# Side-chain substitutions in a nanobody against YbgC

Target, the acyl-CoA thioester hydrolase YbgC: MSKMLFRWPIRVYYEDTDASGVVYHARYLFFYERARTEMLREKGYNQQYMLDKQVGFVVSRMTIDYRKPAKLDDQLVVESEIMSIRGASLTFIQRIVDCKGLVISNAECLVVCVNSSQMKPIALPKSIVAEFK

Starting nanobody, numbered sequentially along the chain: QVQLVESGGGLVQAGGSLRLSCAASGFTISGSNSHWYRQAPGKEREWVAAILGPGDTTHYADSVKGRFTISRDNAKNTVYLQMNSLKPEDTAVYYCNVYAPESRRWTTEYWGQGTQVTVSA

All structures and binding effects here are computational predictions that only experiments could confirm.

## Y99M/R105F/W106D/T107I

In the binder's CDR3, Y99 touched target L5 and R95, R105 lay against F6, W8, P9 and E42, and W106 contacted M4, L5, F6, M39, E42 and K43. T107 paired its backbone with target L5. The variant scored below the starting design and had no reliable pose. Replacing a large ring with an acid among mostly nonpolar neighbors made W106D a plausible cause, though it was not tested alone.

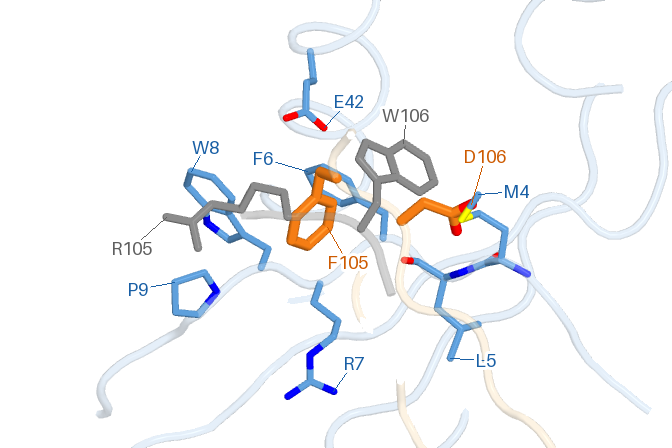
R105F and W106D laid onto the earlier pose near target M4, F6, W8 and E42, with old side chains gray, new ones orange and target residues blue. The close-ups each come from a single predicted structure, whose polar contacts are dashed; the discussion ignores those that don't recur across predictions.

## R105V/T107K

Binder R105 and T107 made backbone hydrogen bonds to target R7 and L5, respectively, like a strand joining a sheet. Predicted affinity decreased, and the binding mode became uncertain. Valine may have been too short to cover target F6 and W8, while lysine would have brought positive charge close to R7.

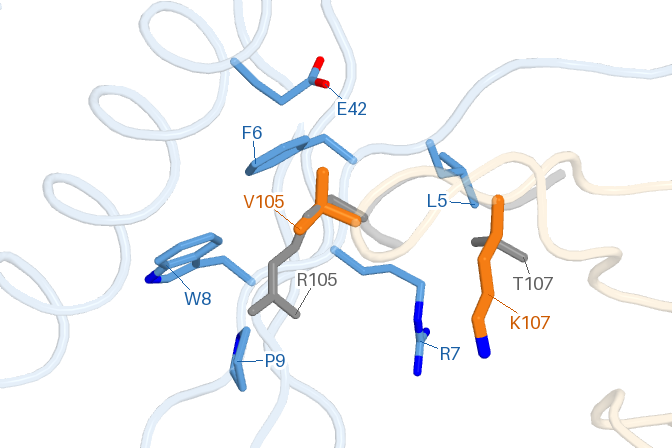
R105V and T107K beside target L5, F6, R7 and W8.

## H35F/L52N/Y99I/Y110H

H35 in CDR1 and L52 in CDR2 touched the target loop at G101 and K100, while Y99 met target L5 and R95, and Y110 met S2. The variant scored about level with the incumbent, still the starting design, and was not kept. F35 retained its contact and H110 hydrogen-bonded to target S2, but N52 lost steady contact and I99 only grazed R7 and R95. These positions were apparently tolerant, or the effects cancelled.

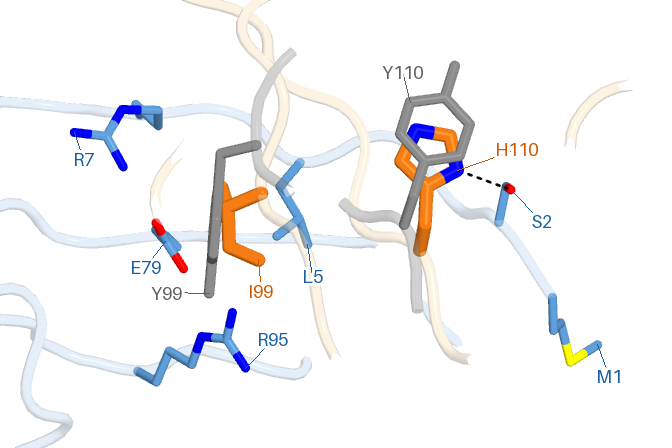
Y99I and Y110H with target S2, L5, R7 and R95.

## R105K/T108V

Binder R105 covered target F6 and W8, whereas T108 only brushed S2, K3 and M4. The pair was predicted to weaken binding, and no dependable pose emerged. Lysine preserved the charge but lacked arginine's flat guanidinium group, so shape may have mattered at 105, although T108V could also have been responsible.

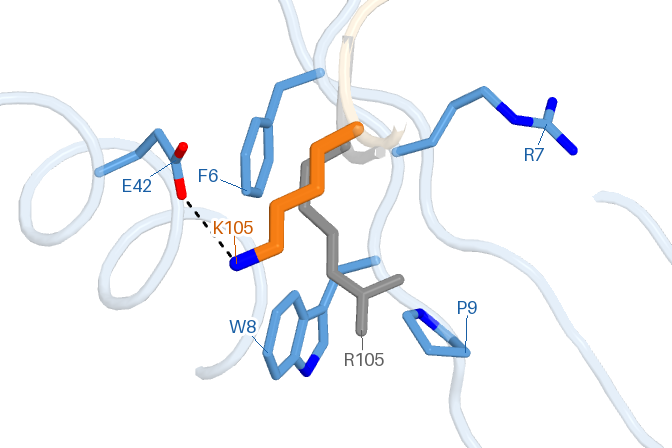
R105K near target F6, W8, P9 and E42.

## Y99K

Binder Y99 rested against target L5 and hydrogen-bonded to R95. With lysine there, predicted affinity increased greatly, and the variant became the incumbent. K99 formed a salt bridge with target E79, despite lying near the like-charged R7. The gain could have come from that ion pair, from removing a bulky ring, or from both.

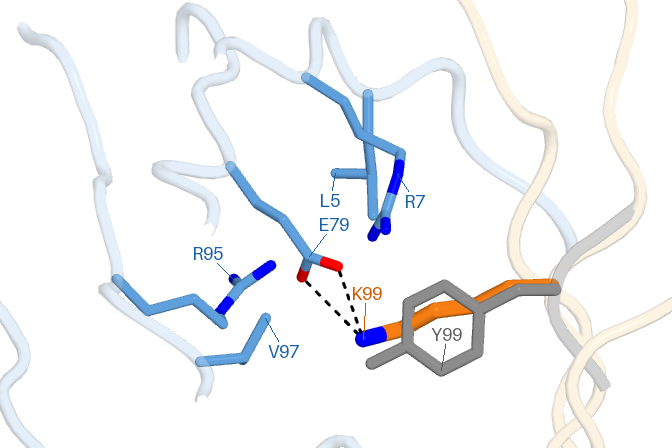
Y99K among target L5, R7, E79, R95 and V97.

## L52R/E102F/E109H/Y110R

Binder L52 touched target K100, E102 touched M4, and Y110 touched S2. E109 paired its backbone with target K3 and leaned on L5. The variant scored far below the incumbent and could not be placed reliably. Removing two acids and adding two arginines may have clashed with a target surface bearing K3, R95 and K100.

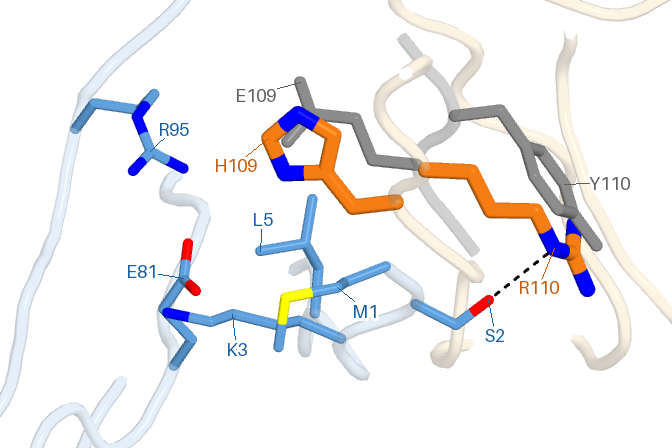
E109H and Y110R near target S2, K3, L5 and R95.

## E109T

Binder E109, in CDR3, hydrogen-bonded to the backbone of target K3 and contacted L5. This single substitution was predicted to weaken binding severely, leaving no trustworthy pose. Threonine could in principle make the same backbone bond, which pointed to the side chain. Glutamate's reach and charge probably suited target K3 and R95, with which it had formed salt bridges in the starting design, though not in the incumbent.

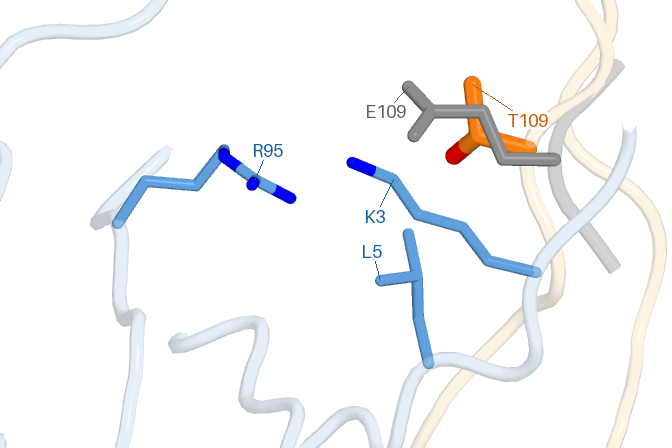
E109T laid onto the earlier pose beside target K3, L5 and R95.

## K99W/R105W/T108Y/Y110Q

Binder K99 paired with target E79, R105 covered F6 and W8, T108 skimmed S2, K3 and M4, and Y110 met S2. The calculation strongly disfavored the variant and gave it no settled pose. The new aromatic rings may have crowded the interface, and tryptophan at 99 could not have formed the salt bridge.

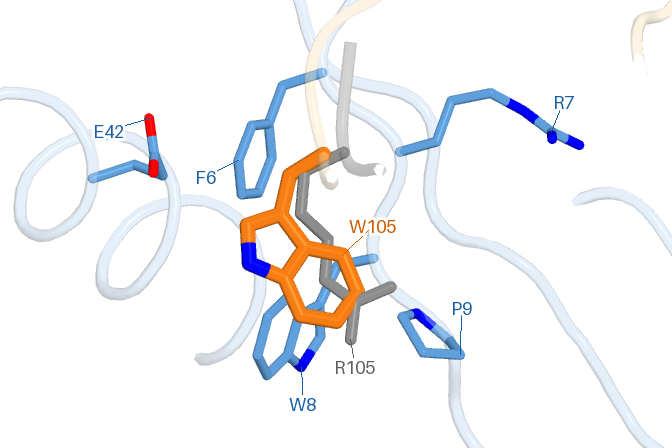
R105W next to target F6, R7, W8 and E42.

## S30R/R105Y

S30 in CDR1 had no steady target contact, while R105 touched target F6, W8, P9 and E42. The variant outperformed the incumbent in silico and replaced it. Y105 kept the backbone bond to target R7 and the side-chain contacts except P9, and binder T107 lost its packing against L5. A ring plausibly suited the aromatic patch, but R30, though it made no steady contact, could have contributed indirectly.

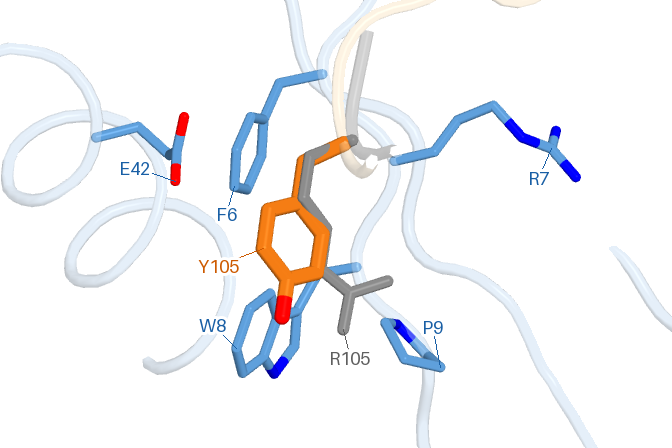
R105Y with target F6, R7, W8, P9 and E42.

## H59E

H59 in CDR2 lay against target K100. Predicted affinity decreased with glutamate in its place. E59 kept the contact and even added a salt bridge, so the contacts did not explain the loss. An ion pair with a loop lysine may not have repaid the cost of stripping water from both charges.

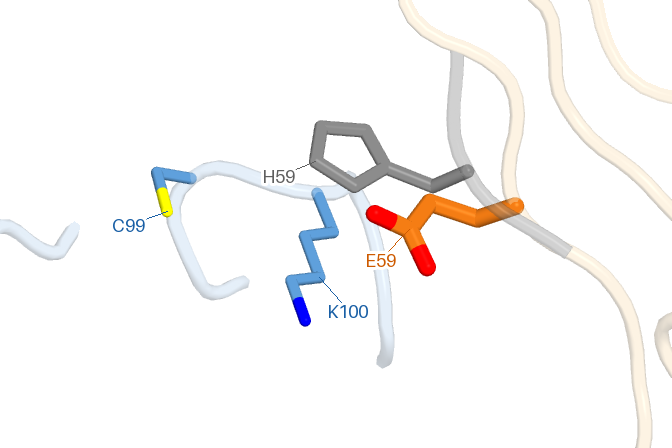
H59E beside target C99 and K100.

## K99D/Y105S/E109K/Y110R

Binder K99 and E109 formed salt bridges with target E79 and K3, respectively, while Y105 covered F6 and W8 and Y110 touched S2. The variant underperformed badly in silico, with no credible pose. Both charge reversals would have turned attraction into repulsion, and serine offered the aromatic patch little surface.

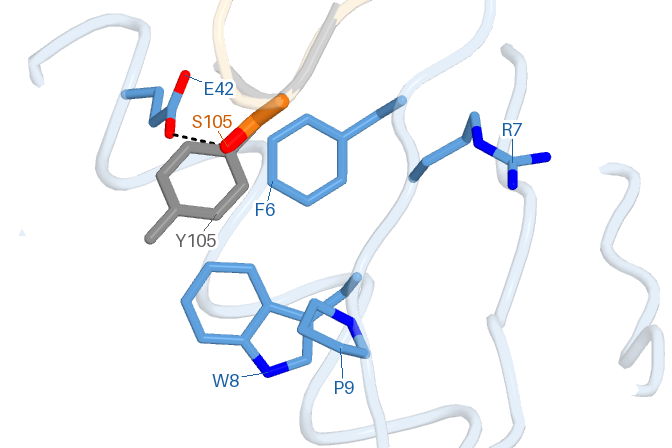
Y105S near target F6, R7, W8 and E42.

## R104P/T107V

Binder R104 made no lasting target contact, and T107 paired with the backbone of target L5 while touching R7. Predicted affinity was essentially unchanged, so the incumbent stayed. P104 likewise made no steady contact. V107 kept its predecessor's contacts and added packing against target L5, while Y105 lost contact with E42. Valine, β-branched like threonine, appeared to suit this strand position.

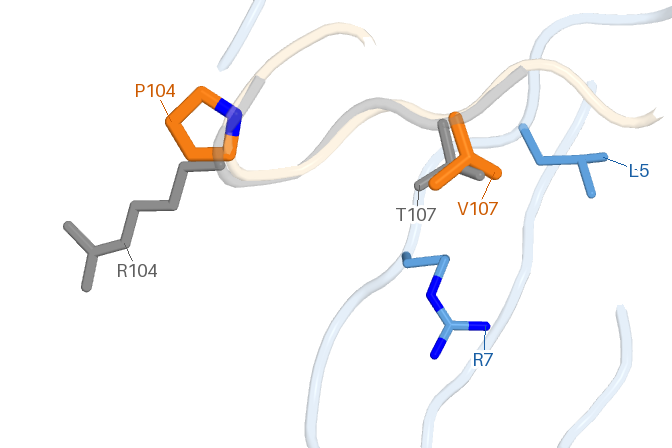
T107V and R104P with target L5 and R7.

## Y110F

Binder Y110, at the end of CDR3, rested on target S2. The calculation had no clear preference, and the substitution was not kept. F110 made the same contact, suggesting that the hydroxyl contributed little.

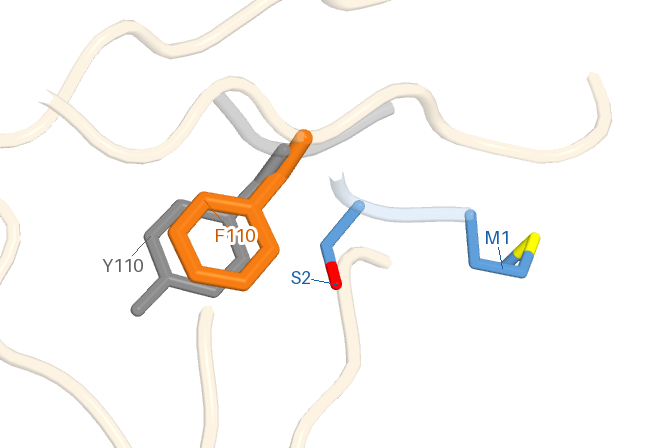
Y110F beside target M1 and S2.

## L52Y/H59F/Y105R/W106F

Binder L52 and H59 both touched target K100, and Y105 covered F6 and W8. W106 spanned target strand residues M4, L5 and F6 and helix residues M39, E42 and K43. Predicted affinity fell sharply, and the pose became unreliable. Arginine at 105 had supported a pose before, making W106F a stronger suspect: phenylalanine was smaller and could not hydrogen-bond to target E42. The CDR2 substitutions could not be excluded.

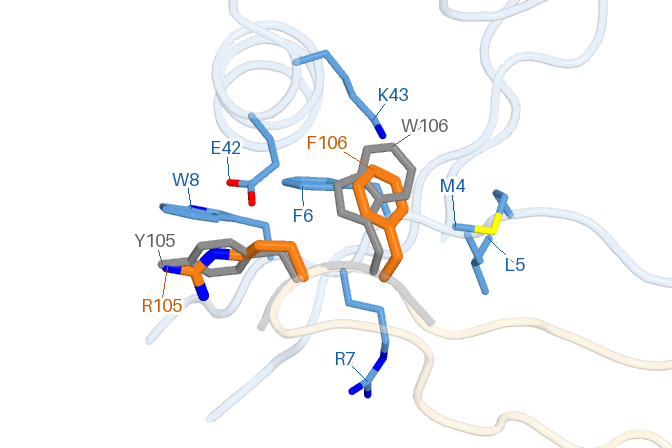
W106F and Y105R near target M4, F6, W8, E42 and K43.

## K99L/R104P/T107V/T108Q

Binder K99 paired with target E79, T107 touched L5 and R7, T108 brushed S2, K3 and M4, and R104 had no steady partner. The variant scored on a par with the incumbent and was set aside. L99 gave up the salt bridge and Y105 lost target E42. However, V107 packed against target L5, Q108 hydrogen-bonded to S2 and the K3 backbone, and E109 gained a salt bridge with R95. Either these compensated, or the charge at 99 was dispensable.

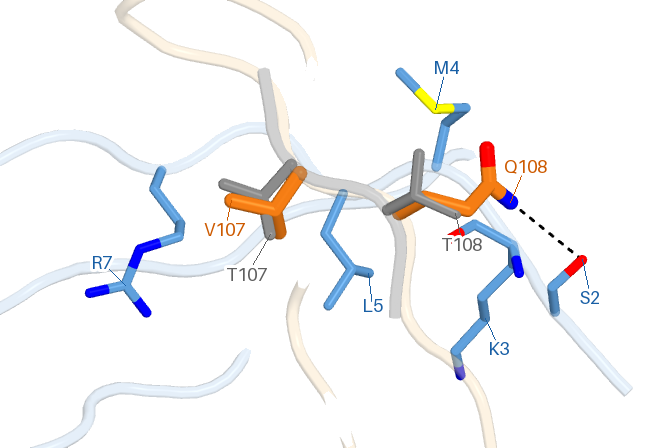
T107V and T108Q along target S2, K3, M4, L5 and R7.

## L52V/Y105L/T107K/Y110K

Binder L52 touched target K100, Y105 covered F6 and W8, T107 lay against R7, and Y110 met S2. The variant scored far below the incumbent. Its pose shifted, and binder positions 35, 52 and 59 lost their contacts with the target's K100–G101 loop. L105 retained tyrosine's partners and K99 gained a salt bridge with target E81, but K110 lost S2 and K107 sat close to R7. Repulsion from that arginine may have helped displace the binder.

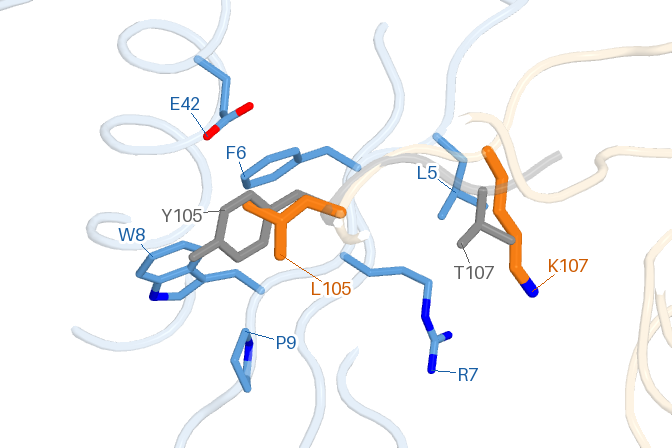
Y105L and T107K beside target L5, F6, R7 and W8.

## H59F/Y105F/T107V/Y110G

Binder H59 touched target K100, Y105 contacted F6, W8 and E42, T107 met L5 and R7, and Y110 rested on S2. The set was predicted to strengthen binding and became the incumbent. F59 and F105 kept their predecessors' partners, and V107 added packing against target L5. G110 hardly reached target S2, which binder V2 now touched. H35 gained a hydrogen bond to the target K100 backbone, while E109 lost its packing against K3. More nonpolar contact and a slight resettling may have helped, but no substitution was isolated.

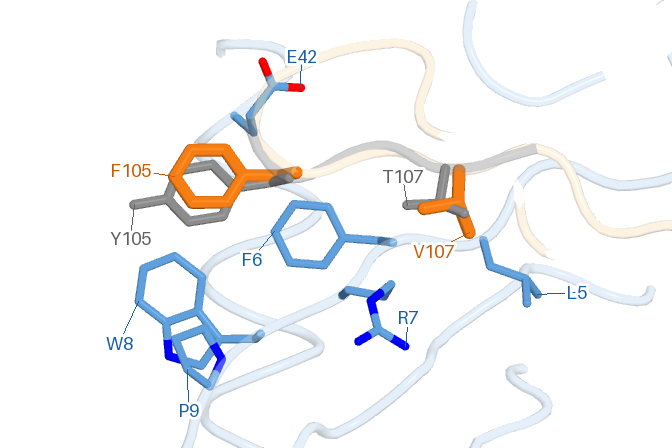
Y105F and T107V with target L5, F6, R7, W8 and E42.

## K99L/F105Y

Binder K99 formed its salt bridge with target E79, and F105 lay against F6, W8 and E42. Predicted affinity stayed about the same, and the incumbent was retained. Y105 matched those contacts, L99 only grazed its neighbors, and E109 regained packing against target K3. Leucine had now twice been tolerated at 99, suggesting that the earlier gain from lysine owed something to removing tyrosine.

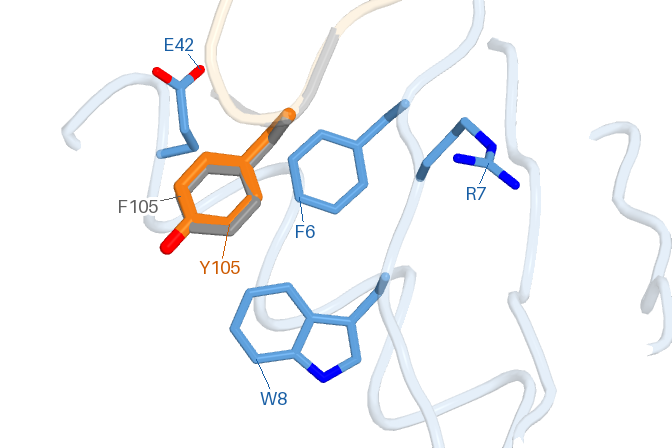
F105Y next to target F6, R7, W8 and E42.

## The final design and what the target favored

The best design carried S30R/H59F/Y99K/R105F/T107V/Y110G and scored far above the start, with moderate confidence in its modelled interface.

Final sequence: QVQLVESGGGLVQAGGSLRLSCAASGFTIRGSNSHWYRQAPGKEREWVAAILGPGDTTFYADSVKGRFTISRDNAKNTVYLQMNSLKPEDTAVYYCNVKAPESRFWVTEGWGQGTQVTVSA

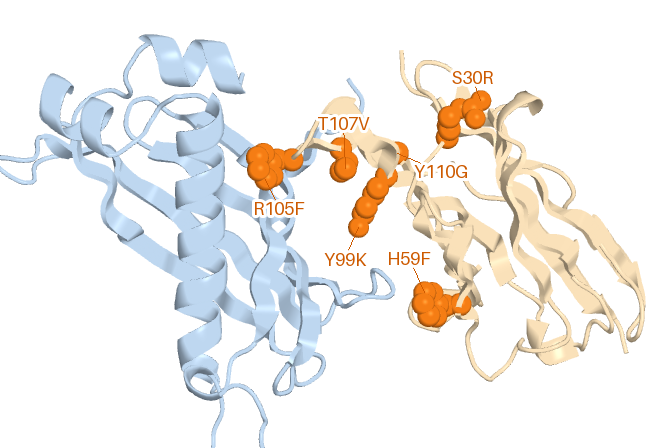
The final complex, with the target pale blue, the binder pale orange and side chains that differ from the start as orange spheres.

The predictions favored a CDR3 running alongside the target's N-terminal strand, with binder positions 105, 107 and 109 making backbone bonds to R7, L5 and K3. The best designs had phenylalanine or tyrosine at 105, over target F6 and W8, and valine or threonine at 107. W106 linked the target's strand and helix and was present in every design with a reliable pose, although it was never substituted alone. Glutamate at 109 had the most direct support, since replacing it alone caused a large predicted loss.

At binder position 99, the calculation preferred lysine near target E79 to tyrosine, and leucine appeared comparable to lysine in combination with other substitutions. Binder H35, W47, L52 and F59 supplied a second, largely nonpolar contact with the target's K100–L102 loop. Position 110 accepted histidine, phenylalanine or glycine as well as tyrosine.

The predictions argued against glutamate at binder position 59, despite its salt bridge, and against losing E109. Lysine at 107, positive charge at 110, small residues at 105, and aspartate or tryptophan at 99 were also disfavored, though only in variants with several substitutions.